# Nanobody variants against a VOC family protein

The target is a VOC family protein from Micropruina sp.

Target sequence: MQLHHVQVIMPTGGDDGARAFWRDAVGLTEVTPPPELAGRPVRWFRAFDSSGAITLEVHVLADEQFVPARMAHPAILVDSVATLETLGERIASAGFELSWAQRTSFAGYQRFHCWDAFGNRVEVMTPTQ

Starting nanobody, numbered sequentially along the chain: QVQLVESGGGLVQAGGSLRLSCAASGFTISNSYAWWYRQAPGKEREWVAAILSRNDLSWYADSVKGRFTISRDNAKNTVYLQMNSLKPEDTAVYYCNVQEILPDDSTASYWGQGTQVTVSA

Backbone model:
């Protein structure tokens, strides 16, 4: 089994906040959903490796009854501690809530937690040497 | 007892302005996210604006961007929504929602009872 994508929720009309977090701070590429899913209130974001293969896909769905996922979250792997630190600085500098408090509490990893424009939790982590 | 109380609604002509207030008691808003929502008759509740927990960084629905401003006054324990250039389609009950960040990084969610805004042509 492999994870194909993760879906997170935003309030209806929250598209700019979703882009500010996923596209501008995290650095994912916004893509157009397939035509058969056109008209759904969803934004798609992807990461790619150097060969152009999709390595991460995030769907941000608008929901009228949005409630922030304060604890439930995806965990995103990055390839180095240097990438982890650069990404953490970029997300925090963009003004999003970010915590290093659990940086080393998971043996074999370094990590941070952050929260998007609407308070949804996201974990970012890397294996340590 | 925790409460959120919205005020400042009323009747206003198109092109006018109102400032809504959301006064919190029983907790402090300085470490919280705050949102404004609105609900027009026969429609689903729609998100209007958000302000982040520790700064003035804010996000707006496209329908209100450039016209509405969310803000926070920690000394008065109050969240505001400044509404300018009001249109008839802004007519709704406006609700404040506050997400208090708890020590375990979860949140407690609180809702006000709403304040009516009516914008006449």
């Amino acid at each position: 089994m492999q994870l194909h994508h993760v879906q997170v929720i935003m309030p209806t009309g929250g598209d700019d906040g979703a882009r500010a977090f996923w596209r501008d701070a995290v650095g994912l590429t916004e893509v157009t959903p397939p035509p058969e899913l056109a008209g759904r209130p969803v934004r798609w974001f992807r990461a790619f490796d150097s060969s152009g293969a999709i390595t991460l896909e995030v769907h941000v769905l608008a929901d009228e009854q949005f409630v922030p996922a304060r604890m439930a979250h995806p965990a995103i792997l990055v390839d180095s501690v240097a990438t982890l630190e650069t990404l953490g600085e970029r997300i925090a500098s963009a003004g999003f809530e970010l915590s290093w408090a659990q940086r080393t509490s998971f043996a074999g990893y370094q990590r941070f937690h952050c929260w998007d424009a609407f308070g949804n939790r996201v974990e970012v982590m890397t294996p340590t040497q | 007892q925790v409460q959120l109380v919205e005020s400042g609604g009323g009747l206003v002509q198109a092109g006018g302005s109102l400032r809504l207030s959301c006064a919190a008691s029983g907790f402090t808003i300085s470490n919280s996210y705050a949102w404004w929502y609105r609900q027009a008759p026969g429609k689903e509740r729609e998100w209007v604006a958000a302000i982040l927990s520790r700064n003035d960084l804010s996000w707006y629905a496209d329908s209100v961007k450039g016209r509405f401003t969310i803000s926070r006054d920690n000394a008065k324990n109050t969240v505001y929504l400044q509404m300018n250039s009001l249109k008839p389609e802004d007519t709704a009950v406006y609700y404040c929602n506050v997400q208090e960040i708890l020590p375990d990084d979860s949140t407690a969610s609180y809702w006000g009872q709403g304040t009516q805004v009516t914008v006449s042509a």

All structures and binding effects here are computed, and none has been measured.

## 1. Positions 34 and 52

What is the binding outcome of A to V at position 34 with L to N at position 52?

Result: A large predicted reduction from the template, the best design so far. Binder L52 in CDR2 lies against target F96 and A117, while A34 in CDR1 makes no lasting contact. The variant cannot be placed reliably, and neither substitution can be singled out.

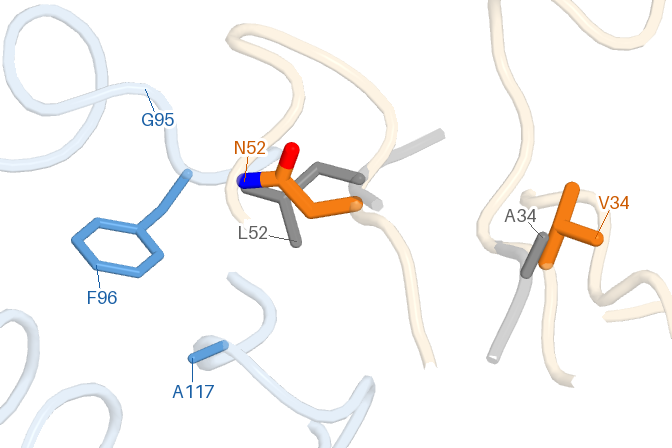
Positions 52 (L to N) and 34 (A to V) near target G95, F96 and A117, with old side chains gray, new ones orange and target residues blue. Only one of the repeated predictions is pictured each time, with dashes for its possible hydrogen bonds; the description keeps to bonds found in a majority of the models.

## 2. Positions 55 and 104

Can I order N to I at position 55 with D to N at position 104 without losing binding?

Result: No, predicted binding drops sharply. Binder N55 in CDR2 hydrogen-bonds to the target's G95 backbone, which an isoleucine side chain cannot do. D104 in CDR3 has no stable contact. The variant's pose is too uncertain to confirm a cause.

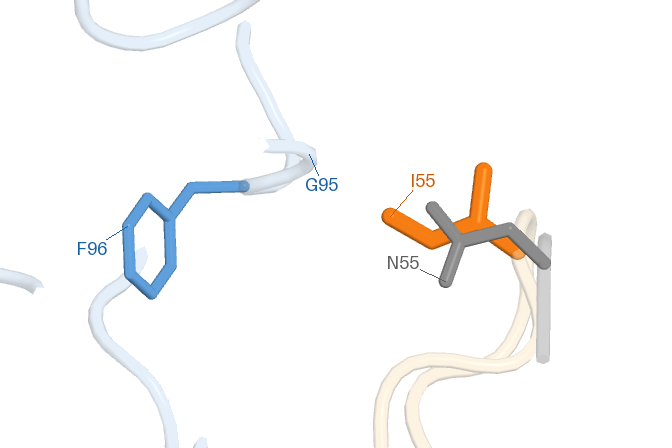
N to I at position 55, with target G95 and F96.

## 3. Positions 54 and 107

Does R to Y at position 54 with T to E at position 107 cost any binding?

Result: Yes, a heavy loss is predicted. In the template, binder R54 in CDR2 grazes target E97, and T107 in CDR3 rests against target R70. Glutamate could in principle pair with that arginine, but no dependable pose emerges to explain the loss.

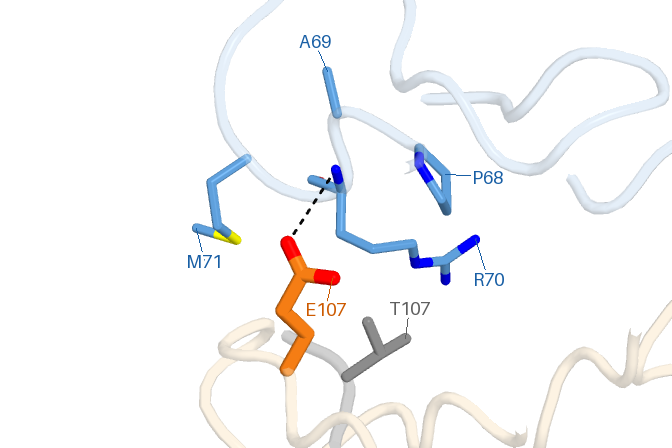
T to E at position 107, with target P68, A69, R70 and M71.

## 4. Position 104

True or false: D to N at position 104 alone would boost affinity.

Result: False; predicted affinity stays level. Neither side chain engages the target consistently, so the charge seems dispensable. This points to isoleucine at position 55 as the likelier problem in variant 2.

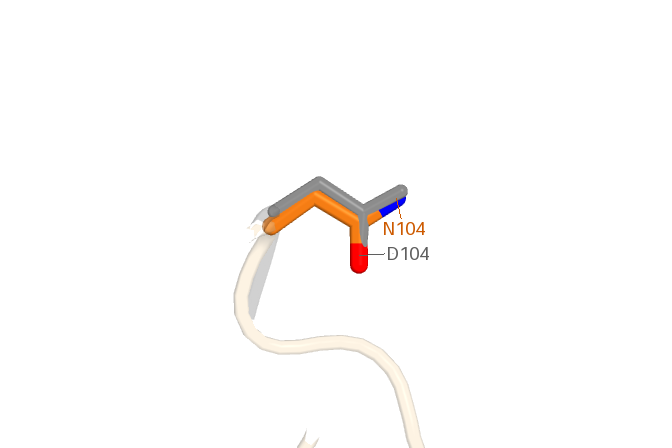
D to N at position 104, with no target residue near enough to draw.

## 5. Position 107

What happens to binding with T to V at position 107?

Result: No meaningful shift is predicted. Threonine's contact with target R70 gives way to valine's light touch on R70 and W115. Binder Y33 trades a hydrogen bond to target E97 for bonds to the E97 and W115 backbones, while binder N55 loses its bond to target G95. These changes may cancel, and the template stays.

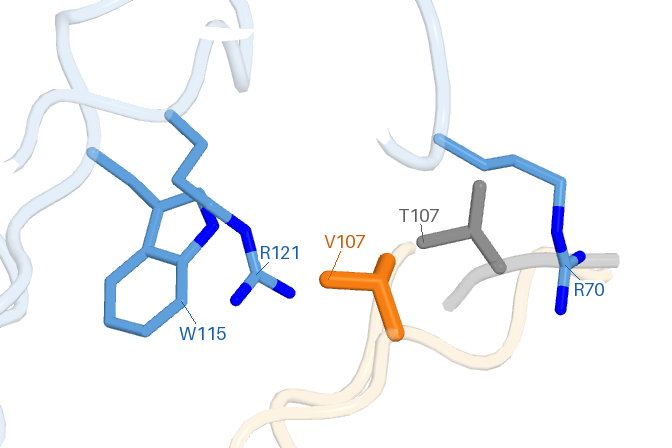
T to V at position 107, with target R70, W115 and R121.

## 6. Position 101

Can I order I to Q at position 101 without worrying about binding?

Result: No, binding is expected to fall steeply. Binder I101 in CDR3 leans on target R70. Polar glutamine may be a poorer partner for the arginine's hydrocarbon stem, though the variant has no trustworthy pose to check this against.

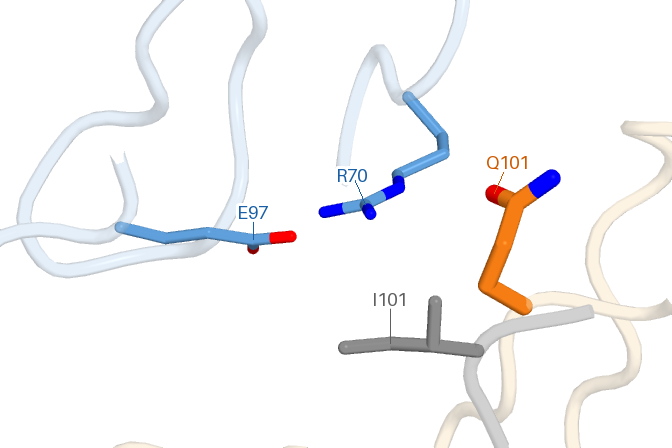
I to Q at position 101, overlaid on the earlier design's pose, with target R70 and E97.

## 7. Position 99

Does Q to M at position 99 cost us any binding?

Result: No, it brings a large predicted gain. Binder Q99 in CDR3 touches target P68, whereas methionine settles against W115 and G119 in the target's strands. A flexible, nonpolar side chain plausibly suits the tryptophan ring. Binder Y33 also gains contact with W115 and bonds to the target's E97 and W115 backbones. This variant becomes the template.

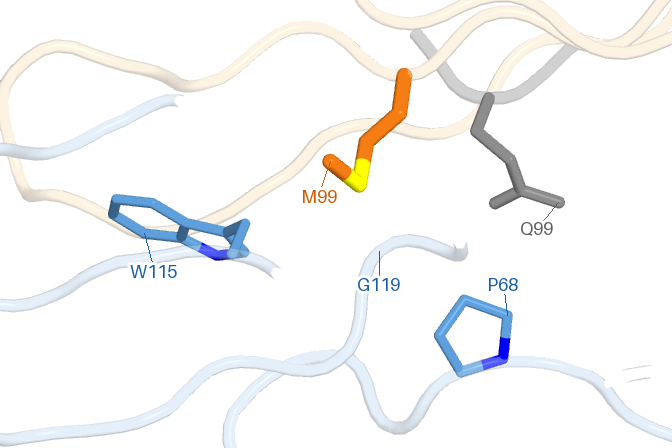
Q to M at position 99, with target P68, W115 and G119.

## 8. Position 99

True or false: M to N at position 99 would raise affinity.

Result: False; computed affinity goes far down. Short, polar asparagine gives up target W115 and G119 and only brushes P68. Binder W35 also loses its hydrogen bond to the target's A117 backbone. Methionine's reach and nonpolar surface both seem useful.

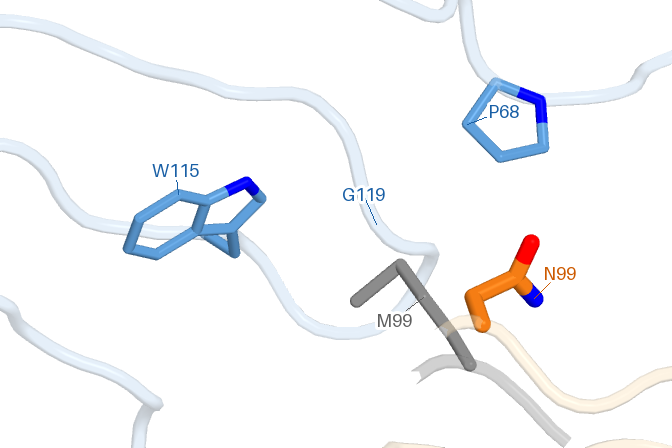
M to N at position 99, with target P68, W115 and G119.

## 9. Position 52

What is the binding outcome of L to N at position 52 alone?

Result: A predicted improvement, which makes this the new template. Leucine rests against target G95 and F96, while asparagine hydrogen-bonds to the G95 backbone, a natural partner for an amide. Binder Y33 gains contacts with target F96 and D116, although binder R54 loses a salt bridge to target E97. Variant 1 also carried this substitution, so its loss may reflect V34 or the absence of M99.

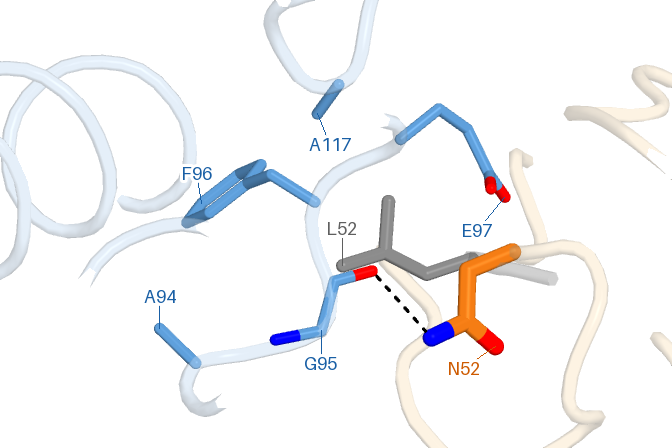
L to N at position 52, with target A94, G95, F96, E97 and A117.

## 10. Positions 53 and 54

Can I order S to V at position 53 with R to K at position 54 and keep binding?

Result: No, modelled binding drops a long way. Binder S53 hydrogen-bonds to target E97 through both backbone and side chain, while valine makes no lasting contact. The light touch at position 54 moves from target A92, S93 and G95 to E97. Losing serine's bonds is a plausible cause, but the two substitutions are not tested separately.

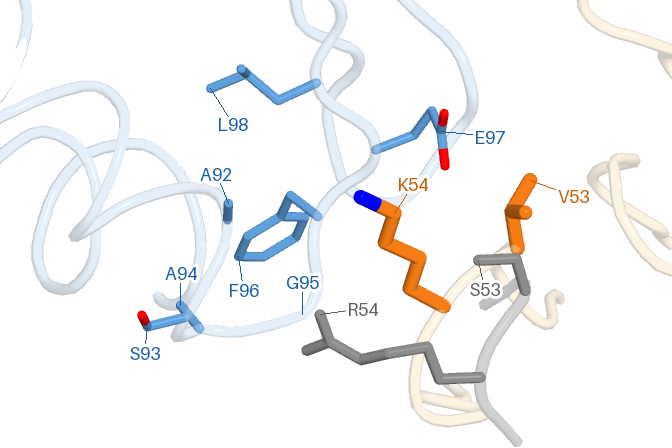
R to K at position 54 and S to V at position 53, with target A92 through L98.

## 11. Position 99

Does M to E at position 99 cost anything in binding?

Result: Yes, much of the predicted binding is lost. Glutamate forms a salt bridge with target R70 but abandons W115 and G119. The charge pair apparently cannot replace nonpolar contact, consistent with glutamine and asparagine also trailing methionine.

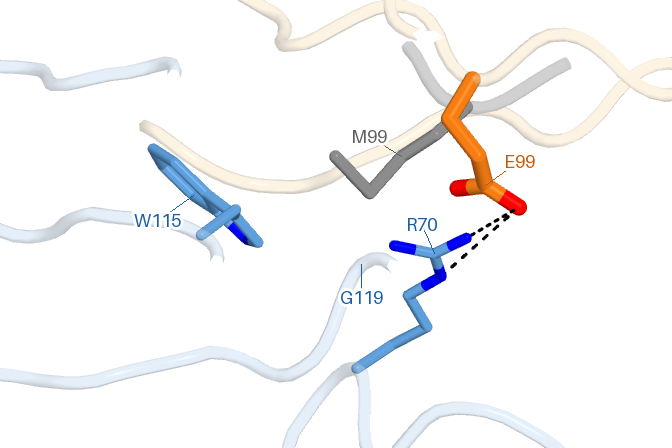
M to E at position 99, with target R70, W115 and G119.

## 12. Positions 31 and 102

True or false: N to R at position 31 with L to G at position 102 would boost affinity.

Result: False; predicted affinity is about level, and the template stays. In CDR1, arginine turns a glancing contact with target E97 into a salt bridge. Binder position 102 stays disengaged. Binder S53 and Y33 lose hydrogen bonds to target E97 and D116 respectively, perhaps offsetting the bridge.

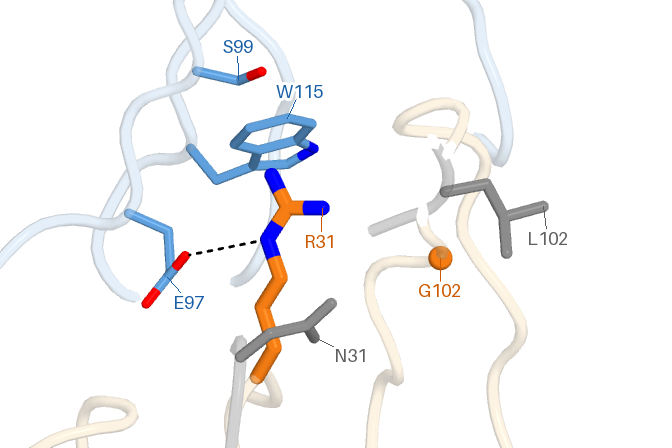
N to R at position 31 and L to G at position 102, with target E97, S99 and W115.

## 13. Positions 52 and 105

How does binding respond to N to S at position 52 with D to N at position 105?

Result: A large reduction is predicted. Serine keeps the bond to the target's G95 backbone. In CDR3, asparagine keeps aspartate's hydrogen bonds to target S99, H113 and R121, but loses its charge and its contact with target Q102. Such modest contact changes do not explain the size of the drop.

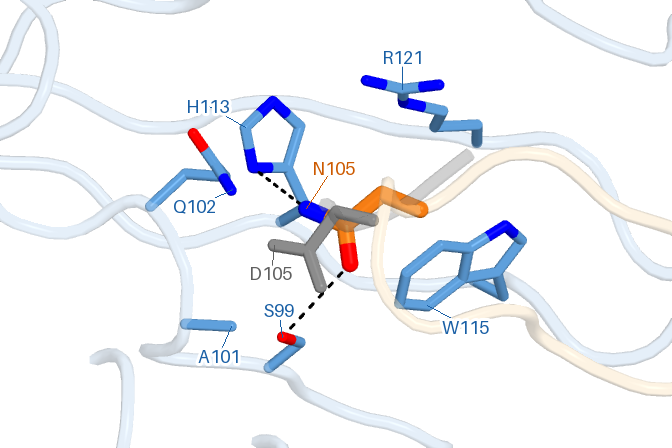
D to N at position 105, with target S99, A101, Q102, H113, W115 and R121.

## 14. Position 54

Can I order R to S at position 54 without risking binding?

Result: No, binding is expected to weaken greatly. Arginine only skims target A92, S93 and G95, and serine skims G95 and E97. Elsewhere, binder Y33 loses target F96, and binder D105 loses its bond to target H113. The effect may be indirect, since the local contacts explain little.

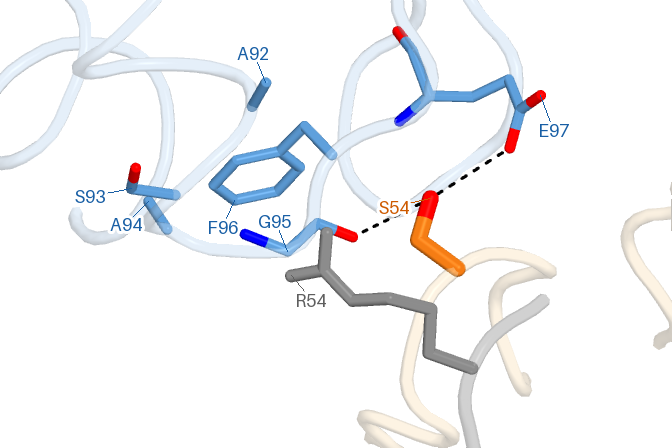
R to S at position 54, with target A92 through E97.

## 15. Position 105

Does D to V at position 105 cost us binding?

Result: Yes, predicted binding falls. Valine preserves contact with target Q102, H113 and W115, and its backbone still bonds to target R121. It cannot make aspartate's hydrogen bonds to target S99 and H113, which probably accounts for the loss.

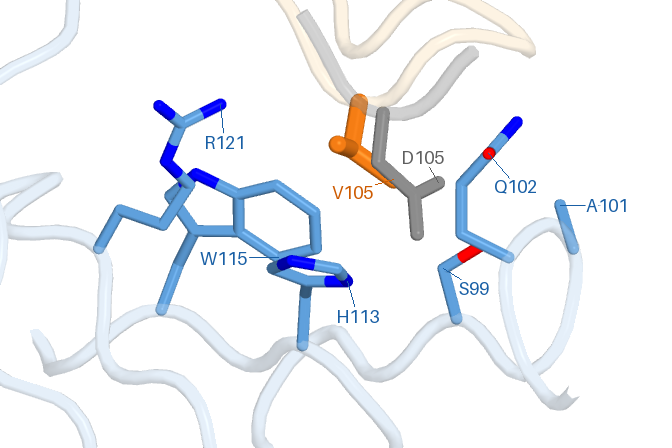
D to V at position 105, with target S99, A101, Q102, H113, W115 and R121.

## 16. Positions 32 and 57

True or false: S to A at position 32 with L to T at position 57 would raise affinity.

Result: True, predicted affinity goes up, and both substitutions enter the template. Binder position 32 in CDR1 still grazes target E97, and position 57 in CDR2 still lies against target G95. The contacts leave the gain unexplained, and neither substitution can take sole credit.

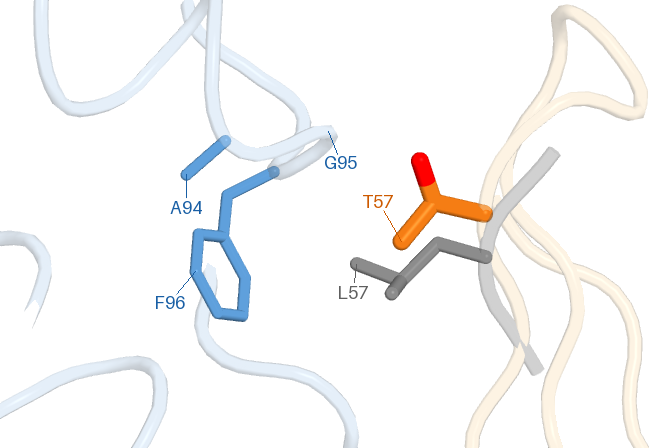
L to T at position 57, with target A94, G95 and F96.

## 17. Position 56

What is the binding outcome of D to G at position 56?

Result: No meaningful predicted shift, so the template stays. This CDR2 position has no persistent target contact with either residue. Small changes elsewhere may balance: binder E44 gains a hydrogen bond to target T12, while binder S53 loses one to target E97.

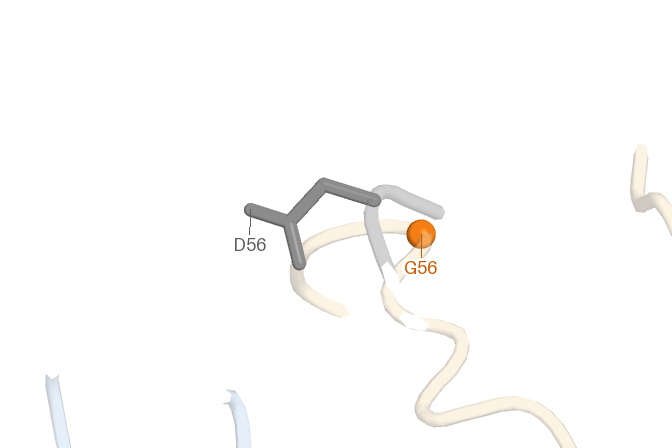
D to G at position 56, with no target residue near enough to draw.

## The best design

Variant 16 is the overall best, with a confidently modelled interface and far better predicted binding than the start. It carries S to A at position 32, L to N at position 52, L to T at position 57 and Q to M at position 99.

Final sequence: QVQLVESGGGLVQAGGSLRLSCAASGFTISNAYAWWYRQAPGKEREWVAAINSRNDTSWYADSVKGRFTISRDNAKNTVYLQMNSLKPEDTAVYYCNVMEILPDDSTASYWGQGTQVTVSA

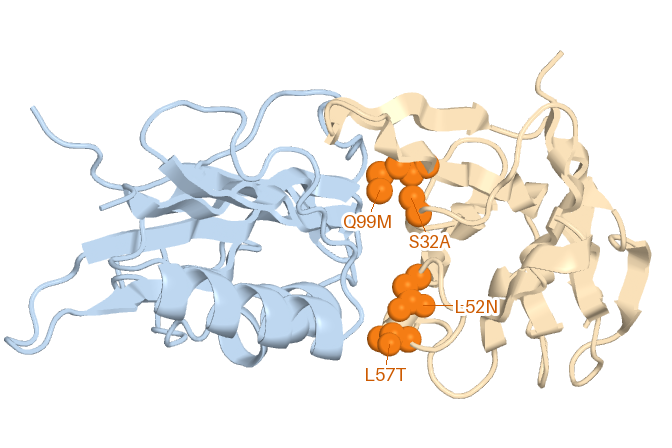
The final complex, with the target pale blue, the binder pale orange and side chains that differ from the start as orange spheres.

## What this target wants from a binder

The predictions favor nonpolar contact around target W115, led by methionine at binder position 99 and joined by I101. They also favor hydrogen-bonding side chains at the binder's N52 and S53, facing the target's G95 to E97 loop, and at D105, facing target S99 and H113. A32 and T57 are supported only as a pair.

Binder Y33, W35, W47 and W59 supply broad aromatic contact, and binder K65 pairs with target D16, though no variant tests these positions.

The predictions argue against polar or charged residues at binder position 99, glutamine at 101 and valine at 105. R54 is best kept, since every variant replacing it fares much worse. New salt bridges bring no predicted gain in the variants that add them, so the models favor preserving the existing packing and hydrogen bonds.